# Mutating a minibinder against putative uridine kinase C227.14

The target was putative uridine kinase C227.14 from Schizosaccharomyces pombe.

Target sequence: MALQVDAPDVSSYDELYNRAVELLKHQQRVLIGLAGGPGSGKSTLCAILAKAWNERFGSEIVKIIPMDGFHYSLEELDRFDNPEKARALRGAEWTFDADLFYSLVRLMKKITDRELYAPSFDHAIGDPVVDDICVEPKNRILIFEGNYLLLNKPPWSDACKLYDIKAYLPVEHSVARARVAHRHLVSGLCATEEEAIERTDRNDMINLTFVEKNMVTPDIVLQQLRLKTVKTSSL

Starting binder: MSADEREIYADALVRRLGLHDWSREEVARLLDALFRELGLPPDRRLSFIYGRGASPGDRVKVSNREFRRVVRRLIRELRRR

Predicted structure:
């Protein structure tokens, strides 16, 4: 007897997949810049898409490069003029090493015949891990994902000239606020819901608004991930 | 290493160190000296240029502090009259 379960409905993103695959007919590597503000769910979406598209294609054609690996380290933030403020506002645009990000996007676009490396972020350590993500020639679709990928400010805006597809995942502000506040509470960053909401309003929601007011026009505006009922016998 | 790849590394170095008033030739000499001094072949990662240290598995370990010290010394040597 087949079981019915809810599963992500990835068919809503077929336009993005089809554009990327069409470009692969003419170029070795396709770069997708996928932006969404805090609480948009972009990381979860990208993970689901990479899994589905790699299965559909039959190899690891998709590699995800999260922007969070490009945070300045805590050691680097401690050398800022106001280290306490820099740590408190970590997540704001200026707490990321945008020049390193831009240089890496340039390399990933140009060098497709050997391994290249990108940093990751280790949430248990709370800091970047150098060269933790390996990008191989078989990874012909690179999805860069993060808050500021479409920001209309150099060098982020210079990176925008290199993405083959600029995608944006909008989120309703009340939804983003609730998601981020919940995350702060569950992670232990905040002890109470009231503290979590206040921190979210003071930091994350400011960053979301900053992105929305200062982004280049995306090529595709994505829908929030939906679920659909599927039968498990097809697995 | 292609000329395009070398230009990317040179631009990264200029951005990292604020060398916007350096000539292309001066930046190229600094880049070559830096790769030689730190034992970084041209196909190594951007991590050294940006002071992120050695990649996992590298035999040469360079801290961010050591990277900055080496770069400052090389800049002084290259600008010496």
């Amino acid at each position: 007897m087949a079981l019915q379960v809810d599963a992500p409905d990835v068919s809503s993103y077929d336009e993005l997949y089809n554009r990327a695959v069409e470009l692969l007919k003419h170029q070795q590597r396709v770069l997708i810049g996928l932006a969404g503000g805090p609480g948009s769910g972009k990381s979860t979406l990208c993970a689901i898409l990479a899994k589905a598209w790699n299965e559909r294609f039959g190899s690891e054609i998709v590699k995800i490069i999260p922007m969070d690996g490009f945070h300045y380290s805590l050691e680097e933030l401690d050398r800022f003029d106001n280290p306490e403020k820099a740590r408190a506002l970590r997540g704001a645009e200026w707490t990321f090493d945008a020049d390193l990000f831009y240089s890496l996007v340039r390399l990933m676009k140009k060098i497709t015949d050997r391994e290249l490396y990108a940093p990751s972020f280790d949430h248990a350590i709370g800091d970047p891990v150098v060269d933790d993500i390996c990008v191989e020639p078989k990874n012909r679709i690179l999805i860069f994902e993060g808050n500021y990928l479409l920001l209309n400010k150099p060098p982020w805006s210079d990176a925008c000239k290199l993405y083959d597809i600029k995608a944006y995942l909008p989120v309703e502000h009340s939804v983003a606020r609730a998601r981020v506040a919940h995350r702060h509470l569950v992670s232990g960053l905040c002890a109470t819901e009231e503290e979590a909401i206040e921190r979210t309003d003071r930091n994350d929601m400011i960053n979301l608004t900053f992105v929305e007011k200062n982004m280049v026009t995306p090529d595709i505006v994505l829908q929030q991930l939906r679920l659909k009922t599927v039968k498990t016998s097809s697995l | 290493m292609s000329a395009d790849e070398r230009e990317i590394y040179a631009d990264a170095l200029v951005r990292r160190l604020g060398l916007h008033d350096w000539s292309r030739e001066e930046v190229a000499r600094l880049l070559d000296a830096l790769f030689r001094e730190l034992g970084l072949p041209p196909d190594r990662r951007l991590s050294f240029i940006y002071g992120r240290g050695a990649s996992p598995g590298d035999r040469v370990k360079v801290s961010n502090r050591e990277f900055r010290r080496v770069v400052r010394r090389l800049i002084r040597e290259l600008r010496r009259r």

All structures and effects on binding were a prediction model's presumably reasonable estimates, and none was measured.

## Candidate 1: Asp43Trp and Arg45Asn

With Asp43Trp and Arg45Asn in helix 3, the binder was predicted to bind more weakly than the starting design, which remained the reference. Trp43 settled against target Tyr117, while Asn45 gave up arginine's contact with that ring. The cost may have arisen elsewhere: binder Tyr50 stopped packing against target Ser103, and binder Arg52 lost its hydrogen bond to the target's His71 backbone.

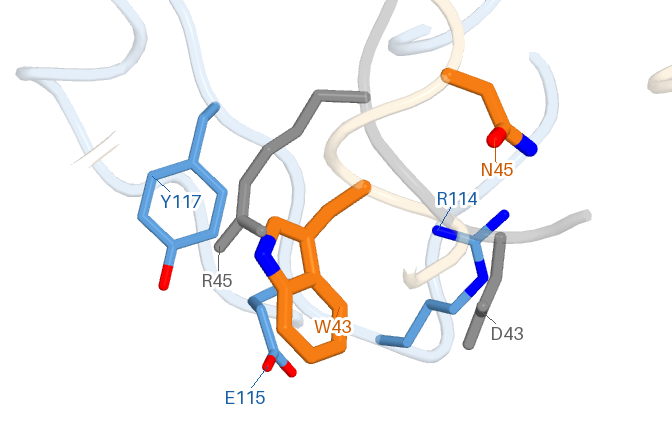
Asp43Trp and Arg45Asn, with the old binder laid onto the new pose, old side chains gray, new ones orange, and target Arg114, Glu115 and Tyr117 blue. These views use one predicted model apiece and draw its polar contacts as dashes; a bond that most other predictions lack is treated as absent in the text.

## Candidate 2: Tyr50Phe and Arg65Glu

Tyr50Phe and Arg65Glu gave slightly tighter predicted binding, and this candidate became the reference. Removing the hydroxyl in helix 3 sacrificed hydrogen bonds to target Ser103 and the Asp99 backbone, but the ring still lay against Asp99, Leu100 and Ser103, suggesting that its packing mattered more. Position 65, in helix 4, made no lasting contact either way, while binder Arg44 gained a salt bridge to target Asp131.

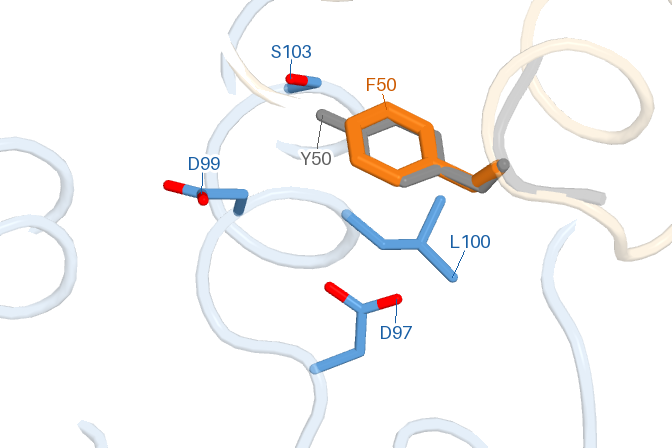
Tyr50Phe beside target Asp97, Asp99, Leu100 and Ser103.

## Candidate 3: Glu5Met and Ile8Asn

Glu5Met and Ile8Asn, in helix 1, were predicted to weaken binding greatly and were dropped. In the reference, Glu5 touched target Ile111 and paired with Arg114, while Ile8 nestled among target Arg106, Leu107 and Lys110. The candidate could not be placed reliably, so losing a salt bridge and making a hydrophobic contact polar were only plausible causes.

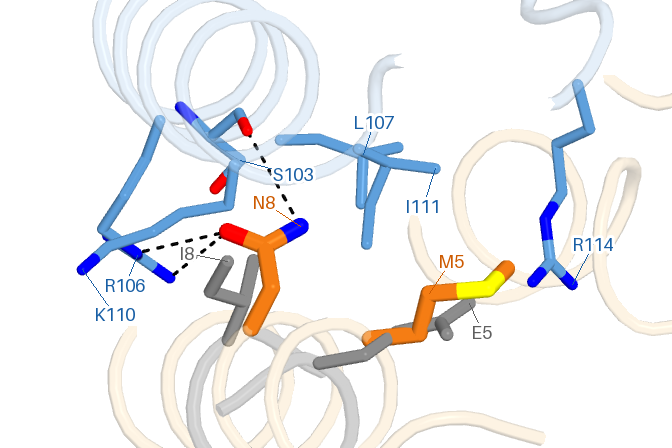
Ile8Asn and Glu5Met with target Arg106, Leu107, Lys110, Ile111 and Arg114.

## Candidate 4: Asp43Glu, Arg44Phe, Arg45Leu and Ser63Thr

The candidate carrying Asp43Glu, Arg44Phe, Arg45Leu and Ser63Thr was predicted to bind more tightly and replaced the reference. In helix 3, Glu43 maintained contact with target Tyr117. Phe44 surrendered arginine's salt bridge to target Asp131 but rested against both Asp131 and Tyr117. Neither Leu45 nor loop residue Thr63 steadily touched the target. Aromatic packing may have helped, though no mutation was tested alone.

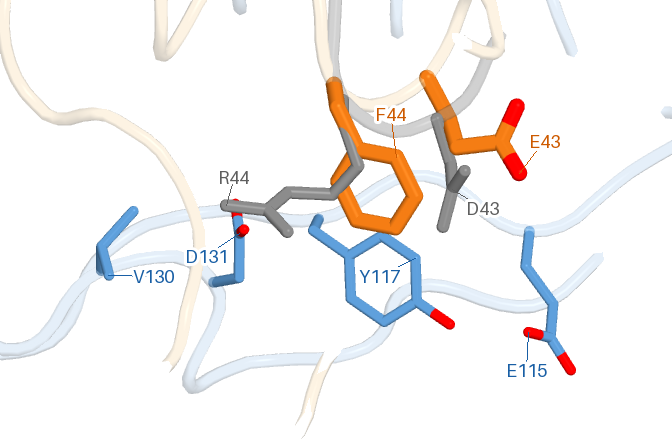
Asp43Glu and Arg44Phe near target Glu115, Tyr117, Val130 and Asp131.

## Candidate 5: Asp4Trp, Glu5Tyr, Ala12Ser and Ala54Asn

Predicted binding was far weaker with Asp4Trp, Glu5Tyr, Ala12Ser and Ala54Asn, so the reference stood. The new aromatic residues in helix 1 still reached target Lys110, Ile111 and Arg114, but the salt bridges to Lys110 and Arg114 were gone. Ser12 added a hydrogen bond to target Ser103, and loop residue Asn54 met target Val130. Those gains apparently could not replace charge pairing on this basic patch.

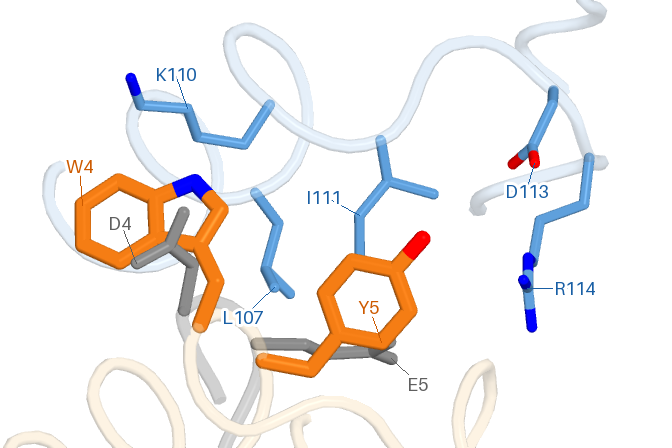
Glu5Tyr and Asp4Trp with target Leu107, Lys110, Ile111, Asp113 and Arg114.

## Candidate 6: Ala10Ile and Gly57Ser

Ala10Ile in helix 1 and Gly57Ser in a loop led to weaker predicted binding and were discarded. Neither position held a stable target contact before or after. Binder Arg15 came near the similarly charged target Arg106, and binder Arg52 lost contact with target Val130, so any explanation was indirect.

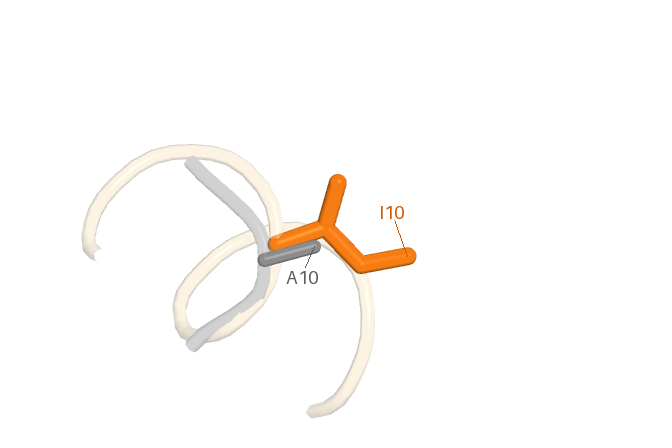
Ala10Ile, with no target residue near enough to draw.

## Candidate 7: Leu46Met and Asp58Arg

Leu46Met and Asp58Arg left predicted binding essentially unchanged, and neither was kept. Like leucine, Met46 in helix 3 covered target Ser103, Leu104 and Leu107. In the loop, Arg58 removed a like-charge encounter with target Asp131 and formed hydrogen bonds to its backbone and to target Tyr117. These attractive-looking contacts brought no evident net benefit.

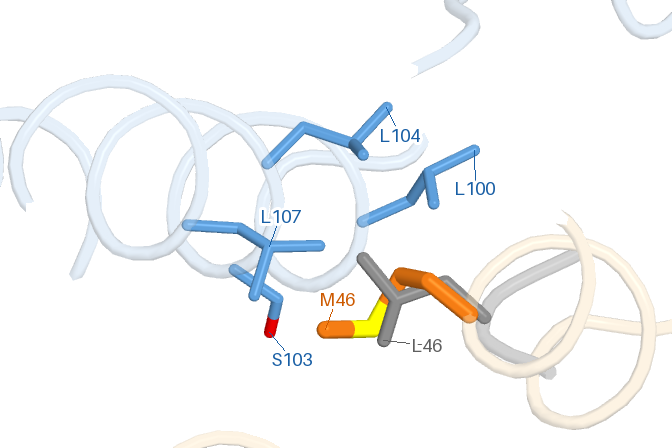
Leu46Met beside target Leu100, Ser103, Leu104 and Leu107.

## Candidate 8: Ser55Pro and Val71Gln

With Ser55Pro and Val71Gln, the binder was predicted to bind more tightly, making it the new reference. Loop position 55 only grazed target Val130 and Asp131 before and after, and position 71 in helix 4 had no persistent contact. Binder Leu46 regained target Leu100, and binder Asp58 no longer sat near target Asp131, but both shifts also occurred in candidate 6. Proline may have stiffened the loop; the contacts alone did not explain the gain.

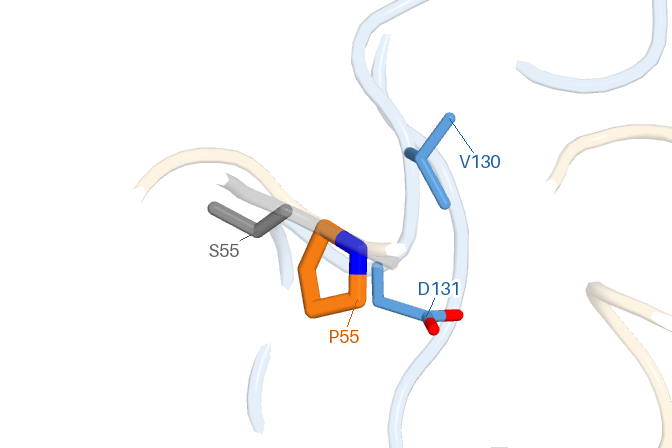
Ser55Pro near target Val130 and Asp131.

## Candidate 9: Arg15Tyr and Glu43Arg

Arg15Tyr and Glu43Arg produced a candidate predicted to bind much more weakly, and it was set aside. Tyr15 in helix 1 still lay against target Asp99 and Tyr102 but could not reproduce arginine's salt bridge to Asp99. Arg43 retained contact with target Tyr117, whereas neighbouring Phe44 lost it. The salt bridge between binder Asp4 and target Lys110 also disappeared, so disrupted charge pairing and packing may both have contributed.

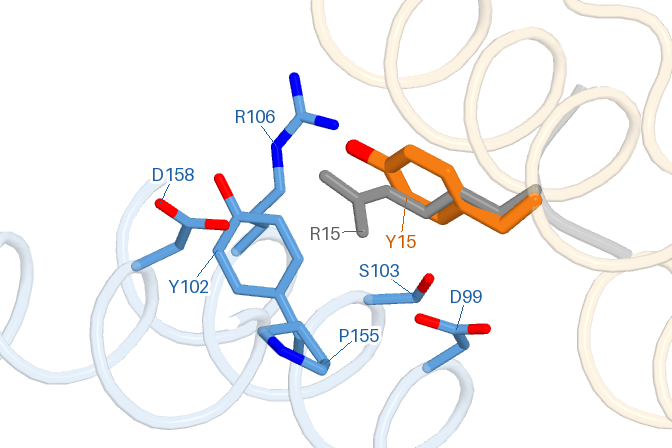
Arg15Tyr with target Asp99, Tyr102, Ser103 and Arg106.

## Candidate 10: Glu7Asp, Phe35Ile, Gly57Ser and Asn64Gln

After Glu7Asp, Phe35Ile, Gly57Ser and Asn64Gln, predicted binding was about the same, and the reference was retained. The shorter Asp7 in helix 1 scarcely reached target Arg106, with which glutamate had formed a salt bridge. The other mutated positions made no regular target contacts. Binder Arg52 lost its bridge to target Glu76 while binder Arg59 gained one to target Glu115, perhaps offsetting the losses.

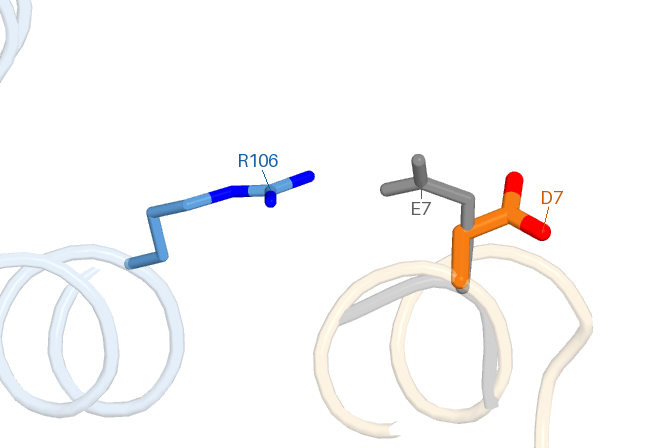
Glu7Asp beside target Arg106.

## Candidate 11: Tyr9Ser and Arg52Leu

Far weaker binding was predicted for Tyr9Ser with Arg52Leu, and both were rejected. Tyr9 in helix 1 had leaned on target Leu107. Loop residue Arg52 had paired with target Glu76, hydrogen-bonded to the Gly69 and His71 backbones, and touched Leu100 and Val130. Serine lacks the ring, and leucine's side chain cannot make those polar bonds. Either loss could have mattered, but no trustworthy bound arrangement emerged to inspect.

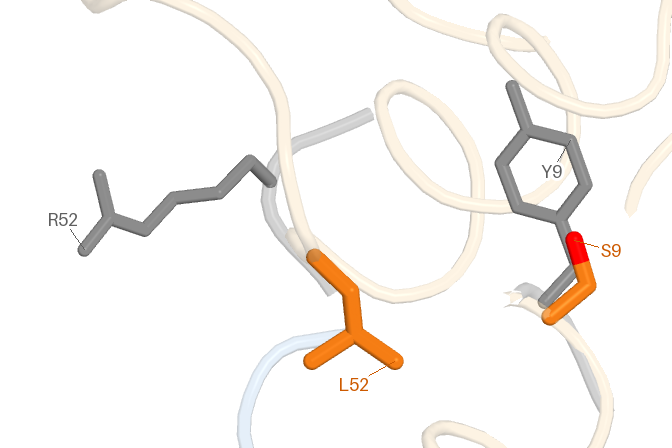
Arg52Leu and Tyr9Ser, with the old binder overlaid on the new pose and no target residue close enough to show.

## Candidate 12: Asp4Glu, Tyr9Leu, Leu46Ala and Pro55Thr

The combination of Asp4Glu, Tyr9Leu, Leu46Ala and Pro55Thr was predicted to bind far more weakly and was not carried forward. Glu4 preserved the salt bridge to target Lys110, and Leu9 still met target Leu107. Ala46, however, only brushed the target patch of Leu100, Ser103, Leu104 and Leu107 that leucine had covered. Lost hydrophobic packing was a likely cause, although Thr55, which made no consistent contact, also removed proline's restraint on the loop.

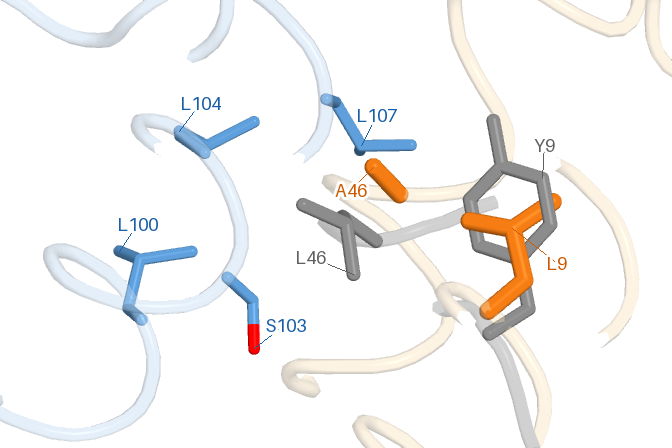
Leu46Ala and Tyr9Leu with target Leu100, Ser103, Leu104 and Leu107.

## Candidate 13: Glu7Trp and Asp11Gln

Glu7Trp and Asp11Gln sharply weakened predicted binding, leaving the reference in place. Both original helix 1 residues had formed salt bridges with target Arg106, and both replacements were neutral. Candidate 10 had tolerated losing the bridge from position 7, so removing both acids, or adding tryptophan's bulk, may have been the problem. The new placement was too uncertain to tell.

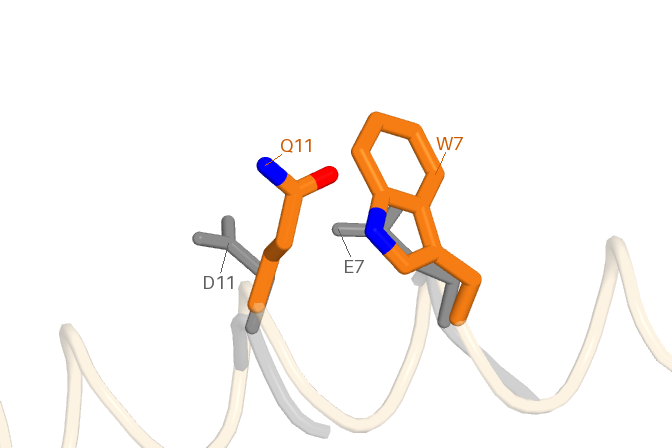
Asp11Gln and Glu7Trp, with the old binder superimposed on the new pose and no target residue within drawing range.

## Candidate 14: Arg52Asn and Arg59Met

With the loop mutations Arg52Asn and Arg59Met, the binder was predicted to bind more weakly, so neither was adopted. Short, neutral Asn52 only skimmed the target, losing the salt bridge to Glu76 and the backbone hydrogen bonds at Gly69 and His71. Met59 traded a hydrogen bond to the target's Asp131 backbone for packing against Tyr117. Together with candidate 11, this suggested that arginine's reach and hydrogen bonding suited position 52.

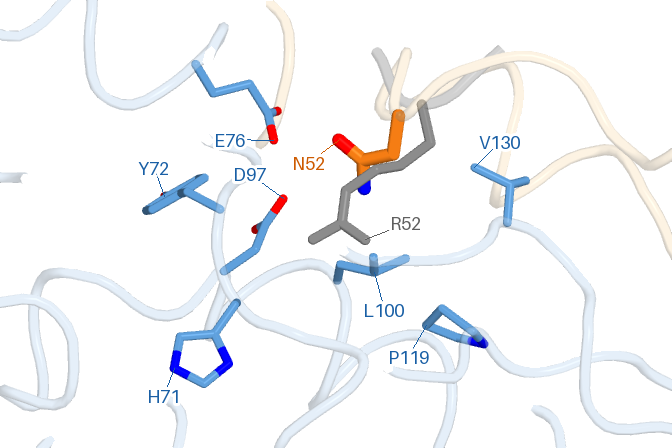
Arg52Asn among target His71, Glu76, Asp97, Leu100 and Val130.

## The best design

Candidate 8 was the best overall and was predicted to bind far more tightly than the starting design, with a confidently modelled interface. It carried Asp43Glu, Arg44Phe, Arg45Leu, Tyr50Phe, Ser55Pro, Ser63Thr, Arg65Glu and Val71Gln.

Final sequence: MSADEREIYADALVRRLGLHDWSREEVARLLDALFRELGLPPEFLLSFIFGRGAPPGDRVKVTNEEFRRVQRRLIRELRRR

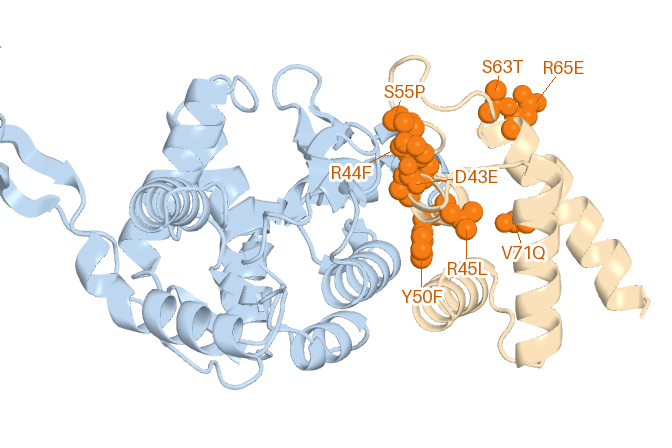
The final complex, with the target pale blue, the binder pale orange and side chains that differ from the start as orange spheres.

## What this target wants from a binder

Because mutations came in groups, preferences at single positions remained inferences. Along binder helix 1, the predictions favored complementary charges: acids at 4 and 5 for target Lys110 and Arg114, acids at 11 and perhaps 7 for target Arg106, and arginine at 15 for target Asp99.

Over the target's Leu100, Leu104 and Leu107 patch, they favored substantial nonpolar binder side chains: Ile8, leucine or possibly methionine at 46, and a ring at 50 that needed no hydroxyl. They also favored binder Glu43 and Phe44 against target Tyr117, binder Arg52 reaching target Glu76 and the nearby backbone, and possibly proline at 55.

The changes to avoid, according to the predictions, were neutralizing helix 1's charged contacts, making position 8 polar, shrinking position 46 and replacing the binder's Arg52.